Interviewer: A phenylalanine on one of the target's strands lies against both CDR1 and CDR3 of the starting nanobody. The target is a coil containing protein from unclassified Caudoviricetes, possibly just one domain of it.

Its sequence is: MKIIEGRIVKPVPLEELKGGDVFLFENDYYMKTIGFVKDVGHLGVVNLETGDRFEMLRSEQVVPVEAELHIK

The nanobody, numbered sequentially along its chain, starts as: QVQLQESGGGLVQPGGSLRLSCAASGRLAAMNPMSWFRQAPGKEREFVATANYSGDITFYADSVQGRFTVSRDNAKNTVYLQMNSLKPEDTAVYYCAISRSIDDPEDVAYWGQGTQVTVSS

Modelled complex:
């Protein structure tokens, strides 16, 4: 999977993104996931380099990234 | 690149107390449940305690319930384990971990290096 970074916009709360949207946080690219998260106030994300999943605060400021997935 | 640094281990007499600390290298890791596990010589690693980010959801293994308390200082990305009324059977290497979910803390994403706790006369 190859991520091609597009236009970078102003930081927004994670909760304003849609499932499948890509964002930059702490120098890594993540995707917002959809699904149940037990801890109220958290949303699911996945690190696109490692595949590791995490929870982040819904209010956490993230940098949205326009990204393309290129399949070889 | 999540790193977990445990500290506070050592030698203590039965009935004594120790406080373990574990600092996560970044805010994202610390927003997830932080858990404690331990491994005694010749045994499998076992769950000890976990706390979600806010600290309002905690779970403990039956063997430590009432003696150990997990807490967090989120400004420092740090989880603590206050261990009271220590027994020789608490002797183990204690590991900090980032768990993927509060309701399944054994689903671990990252492990720390461990700190030795020895309870002996």
């Amino acid at each position: 999977m190859k991520i091609i970074e597009g236009r970078i916009v102003k930081p927004v709360p994670l909760e304003e993104l849609k499932g499948g949207d890509v964002f930059l946080f702490e120098n890594d690219y993540y995707m917002k996931t959809i699904g149940f998260v037990k801890d109220v106030g958290h949303l699911g994300v996945v690190n696109l380099e490692t595949g590791d999943r995490f929870e982040m605060l819904r209010s956490e400021q993230v940098v949205p990234v326009e990204a393309e997935l290129h399949i070889k | 690149q999540v790193q977990l640094q445990e500290s506070g281990g050592g030698l203590v007499q039965p009935g004594g107390s120790l406080r373990l600390s574990c600092a996560a290298s970044g805010r994202l890791a610390a927003m997830n449940p932080m858990s404690w596990f331990r491994q005694a010589p010749g045994k499998e690693r076992e769950f000890v305690a976990t706390a979600n980010y806010s600290g309002d959801i905690t779970f403990y293994a039956d063997s430590v319930q009432g003696r150990f308390t997990v807490s967090r200082d989120n400004a420092k990305n740090t989880v603590y384990l206050q261990m009271n009324s220590l027994k020789p059977e608490d002797t183990a290497v204690y590991y900090c971990a980032i768990s993927r979910s509060i309701d399944d803390p054994e689903d671990v994403a990252y492990w720390g290096q461990g700190t030795q706790v020895t309870v002996s006369s």

What surrounds that residue?

Designer: It is F54, and with the target's F25, Y30 and M56 it forms a hydrophobic patch. Nearby are acidic residues such as E26, D39, D52 and E60. All structures and outcomes here are computed predictions, not measurements.

Interviewer: What happens with L28R in CDR1 and I102L in CDR3?

Designer: The variant ranks far worse. The binder's L28 rests on that patch, and I102 against the target's K38. The variant has no reliable pose, so its contacts are unknown, but a charge among hydrophobic side chains is a likely liability.

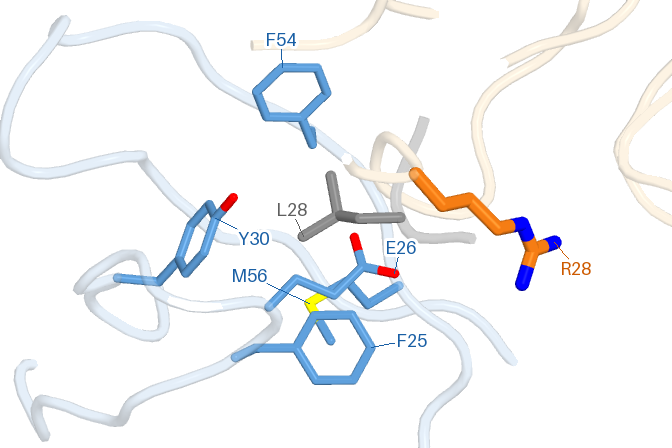
L28R laid onto the earlier pose near target F25, Y30, F54 and M56, with the old side chain gray, the new orange and the target blue. Each close-up shows one of several predicted models, with close polar atoms joined by dashes; the text goes by what most predictions agree on, which may be fewer bonds.

Interviewer: And L28P with M31G, both in CDR1?

Designer: Predicted affinity is much lower, and the placement is uncertain. M31 normally covers the target's F25, M56, L57 and E60. Glycine has no side chain to do that, while proline restricts a backbone that hydrogen-bonds to target E26. Either could be responsible.

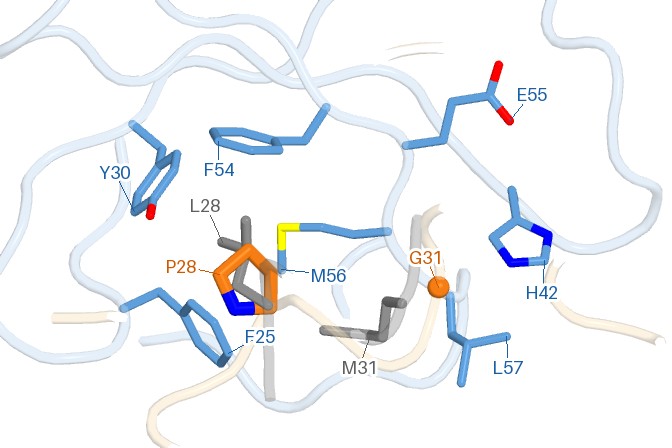
L28P and M31G near target F25, Y30, F54, M56 and L57.

Interviewer: What about N52S alone, in CDR2?

Designer: The modelled interface deteriorates sharply, leaving no dependable pose. The binder's N52 hydrogen-bonds to D39 in a target loop. Serine may be too short to reach, though one bond hardly explains so large a drop.

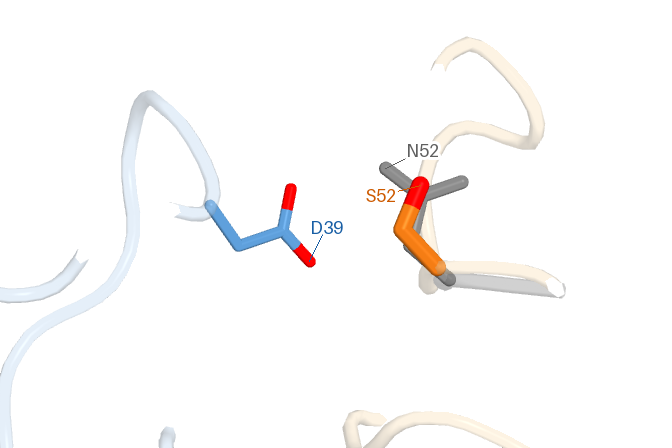
N52S beside target D39.

Interviewer: How do R27K in CDR1 and R100L in CDR3 fare?

Designer: Together they are predicted to be very harmful. R27 forms a salt bridge with the target's E60, and R100 with its D52. Lysine keeps the charge in a different shape, while leucine removes it. With no trustworthy pose, I cannot divide the blame.

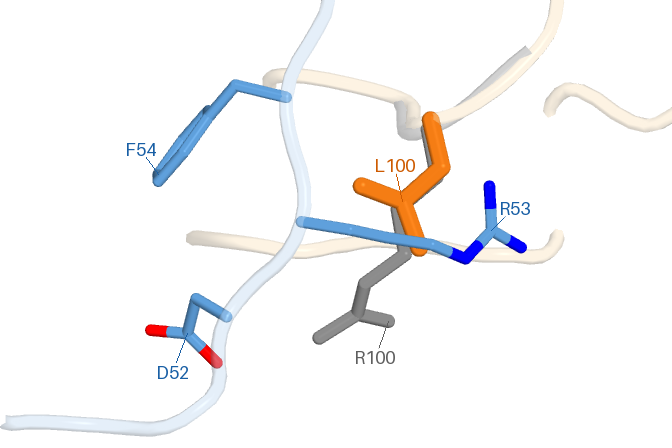
R100L laid onto the earlier pose near target D52, R53 and F54.

Interviewer: Suppose L28R comes with D107E in CDR3?

Designer: That also ranks far worse, with no settled pose. D107 pairs with the target's R53, and glutamate keeps the necessary charge. Arginine on the hydrophobic patch is the stronger suspect, although neither variant carrying it isolates it.

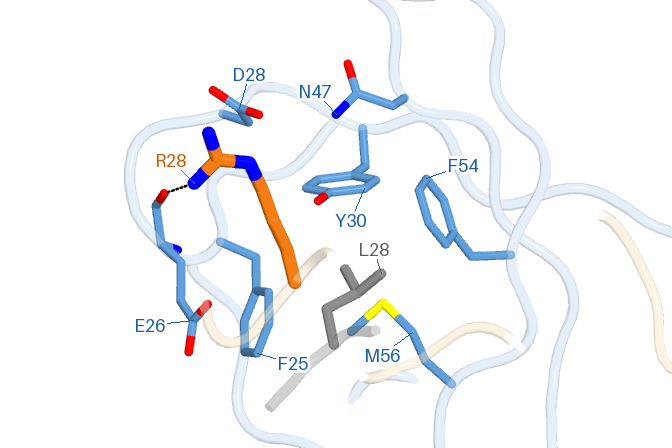
L28R near target F25, E26, D28, Y30, F54 and M56.

Interviewer: And L28F by itself?

Designer: It is predicted to bind far worse, and cannot be placed reliably. Phenylalanine is hydrophobic like leucine, so shape probably matters too. A rigid ring may not fit among the target's F25, Y30, F54 and M56.

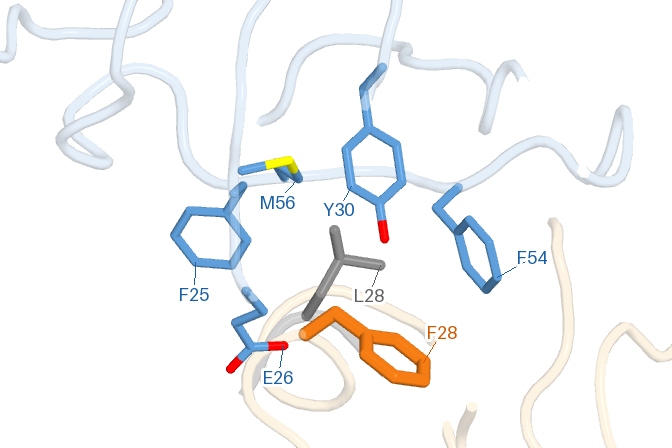
L28F laid onto the earlier pose among target F25, Y30, F54 and M56.

Interviewer: What does R100N do on its own?

Designer: Predicted affinity is far lower, and the pose becomes doubtful. Arginine reaches the target's D52 and lies along its R53 despite their like charges. Short, neutral asparagine presumably provides neither the salt bridge nor that packing.

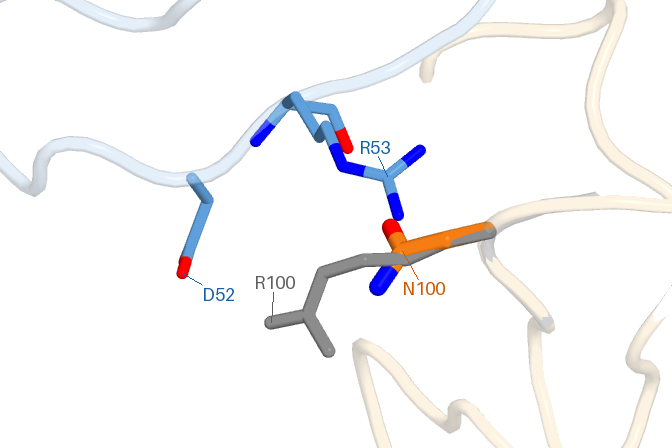
R100N laid onto the earlier pose beside target D52 and R53.

Interviewer: How about N52R and Y53R in CDR2?

Designer: The pair ranks much worse, without a convincing pose. Arginine could in principle pair with the target's D39, but the binder also gives up the Y53 ring that lies against target H42 and L57. Adjacent long cations may suit that surface poorly.

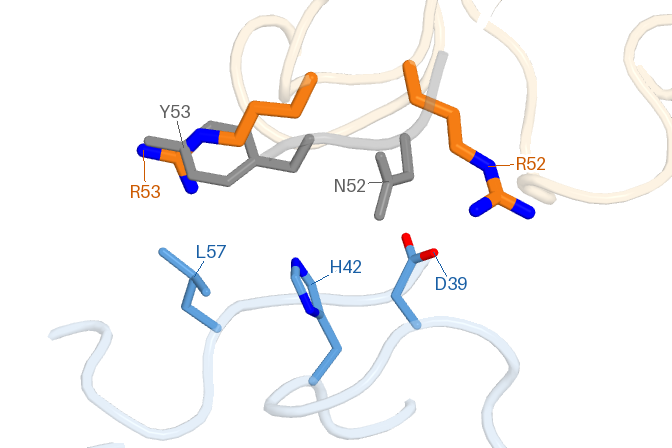
N52R and Y53R near target D39, H42 and L57.

Interviewer: And N52L with D103S in CDR3?

Designer: This variant is predicted to bind worse. Leucine cannot hydrogen-bond to the target's D39, and serine removes an acidic side chain that rests against its K38. Both are plausible costs, but the pose is too uncertain to tell.

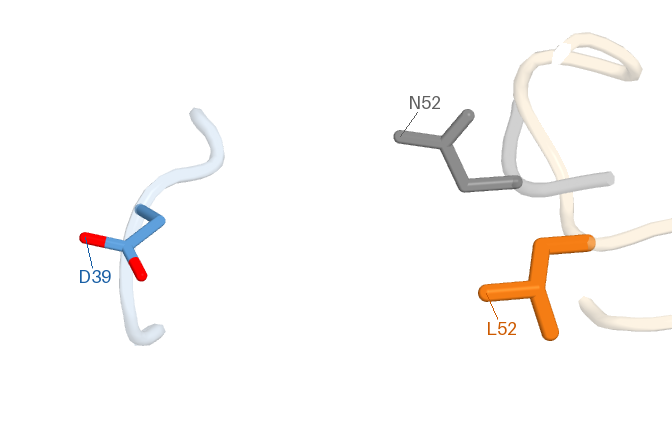
N52L beside target D39.

Interviewer: What comes of Y53F with R100Q?

Designer: The modelled interface deteriorates badly, and no firm pose emerges. Phenylalanine keeps the ring that meets target H42 and L57, whereas glutamine cannot form the salt bridge to D52. Given R100N, I suspect the lost arginine.

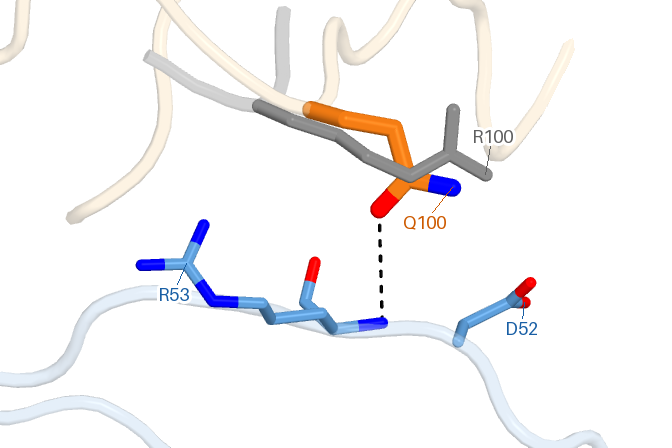
R100Q near target D52 and R53.

Interviewer: Back in CDR1, what about M31S and N32R?

Designer: They are predicted to be very harmful, leaving the placement unresolved. Serine lacks methionine's hydrophobic reach. N32 sits against the target's F54 and E55, hydrogen-bonding to the E55 backbone, and arginine may be too bulky there. The working design is still the starting sequence.

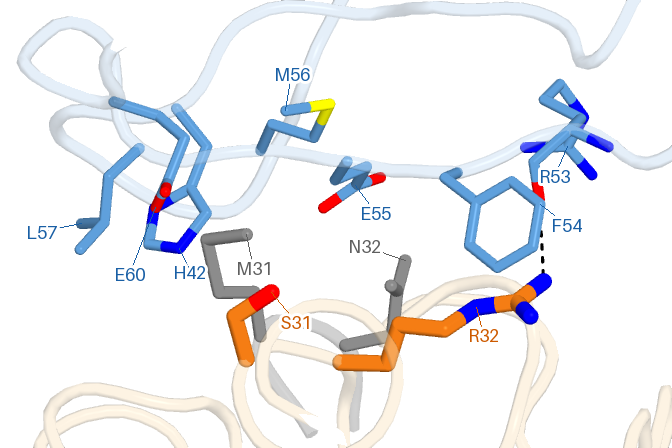
M31S and N32R near target F54, E55, M56, L57 and E60.

Interviewer: How does L28I fare?

Designer: It ranks better and becomes the working design. Isoleucine touches the same target residues, F25, Y30, F54 and M56, and keeps the backbone hydrogen bond to E26. Elsewhere, R100 stops lying against target R53. The contacts don't explain the gain, though branching nearer the backbone may fit the patch more snugly.

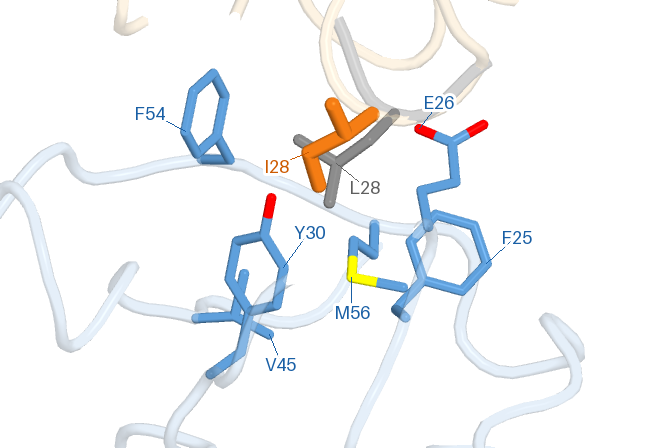
L28I among target F25, E26, Y30, V45, F54 and M56.

Interviewer: What about N52I with S101E in CDR3?

Designer: Predicted affinity is lower than for the working design. Isoleucine loses asparagine's hold on the target's D39, and glutamate only grazes K38, much as serine does. The binder's A109 gains contact with target D52 and F54, but I28 loses its backbone bond to E26. Neither swap stays.

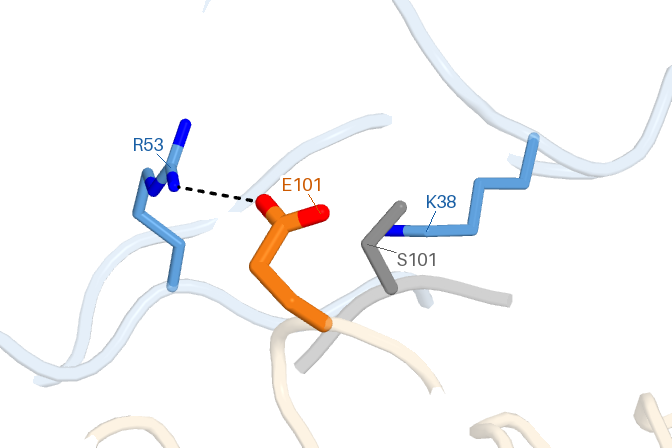
S101E near target K38 and R53, with the old binder laid onto the new pose.

Interviewer: And G26K with N32Q in CDR1?

Designer: The modelled interface improves, and both swaps join the working design. Where glycine only brushes the target's E26, lysine lies against it and forms a salt bridge with D28. Glutamine preserves asparagine's contacts with F54 and E55. The new charge pair is an attractive explanation, but is not isolated. Notably, N52 loses its hydrogen bond to target D39 and M31 its backbone bond to H42, so neither bond looks essential here.

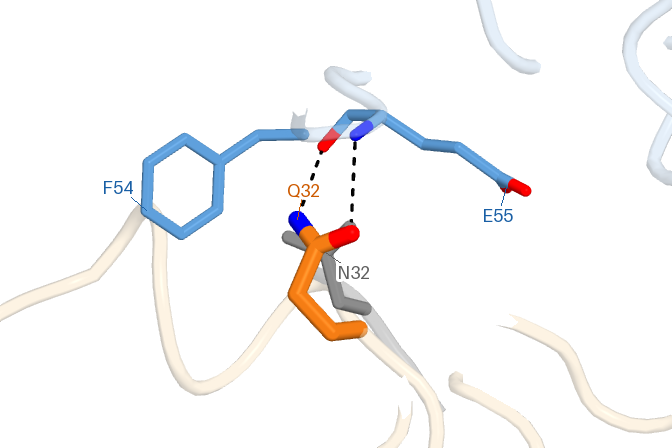
N32Q against target F54 and E55.

Interviewer: What do D56Y and I57K do in CDR2?

Designer: The pair is predicted to be helpful and is carried forward. Neither original residue holds steady contact with the target. Tyrosine now rests on its V40, while lysine stays clear. The binder's N52 settles against target D39, and Y53 and S54 make backbone hydrogen bonds with it. Removing an acidic side chain near D39 may let the loop approach, though the swaps share the credit.

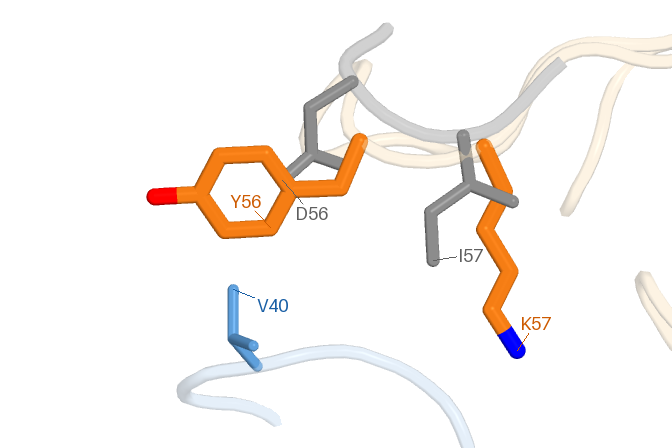
D56Y and I57K near target V40.

Interviewer: And Y56L with R100Y?

Designer: That ranks worse, so the working design stands. Leucine loses the contact with target V40, and the bonds from Y53 and S54 to D39 disappear, although N52 regains its own. R100 by now only skims target D52, and tyrosine only skims R53, so the CDR2 losses seem the likelier cause.

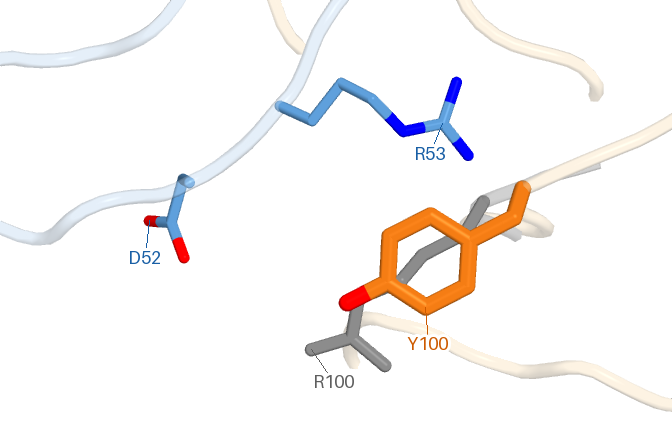
R100Y near target D52 and R53.

Interviewer: Which design comes out best overall?

Designer: The one carrying G26K, L28I, N32Q, D56Y and I57K. It ranks far better than the start, and its interface is predicted with confidence.

Its sequence is: QVQLQESGGGLVQPGGSLRLSCAASKRIAAMQPMSWFRQAPGKEREFVATANYSGYKTFYADSVQGRFTVSRDNAKNTVYLQMNSLKPEDTAVYYCAISRSIDDPEDVAYWGQGTQVTVSS

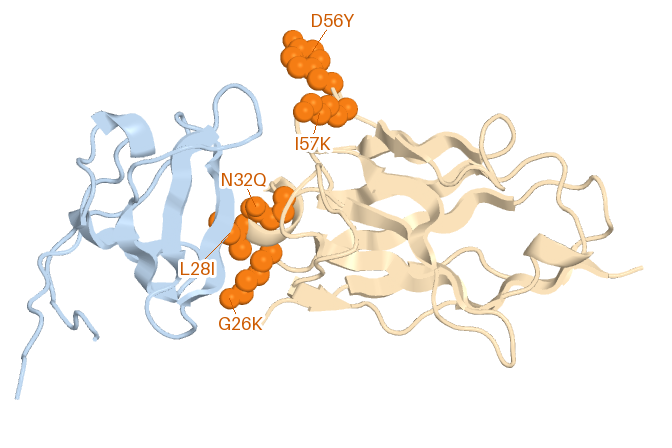
The final complex, with the target pale blue, the binder pale orange and the changed side chains as orange spheres.

Interviewer: So what does this target want from a binder?

Designer: The predictions favor a hydrophobic center with polar edges. Binder position 28 wants a branched aliphatic side chain, preferably isoleucine, on the target's F25, Y30, F54 and M56. M31 extends that cover, Q32 offers an amide to the target's E55 backbone, and Y110 meets its F54 and D52. Positive charges at binder positions 26 and 27 complement target D28 and E60.

In CDR2, the predictions favor asparagine at 52 and S54 beside the target's D39, with tyrosines at 53 and 56 on its H42, L57 and V40. The binder's I102 and D103 engage target K38.

They argue against a ring at binder position 28 and against replacing N52 with serine. From paired swaps only, they also discourage arginine or proline at 28, shrinking M31, and arginine at 32 or 53. Keeping R100 is the cautious choice, since every variant replacing it ranks worse, even though its salt bridge is absent from the final model.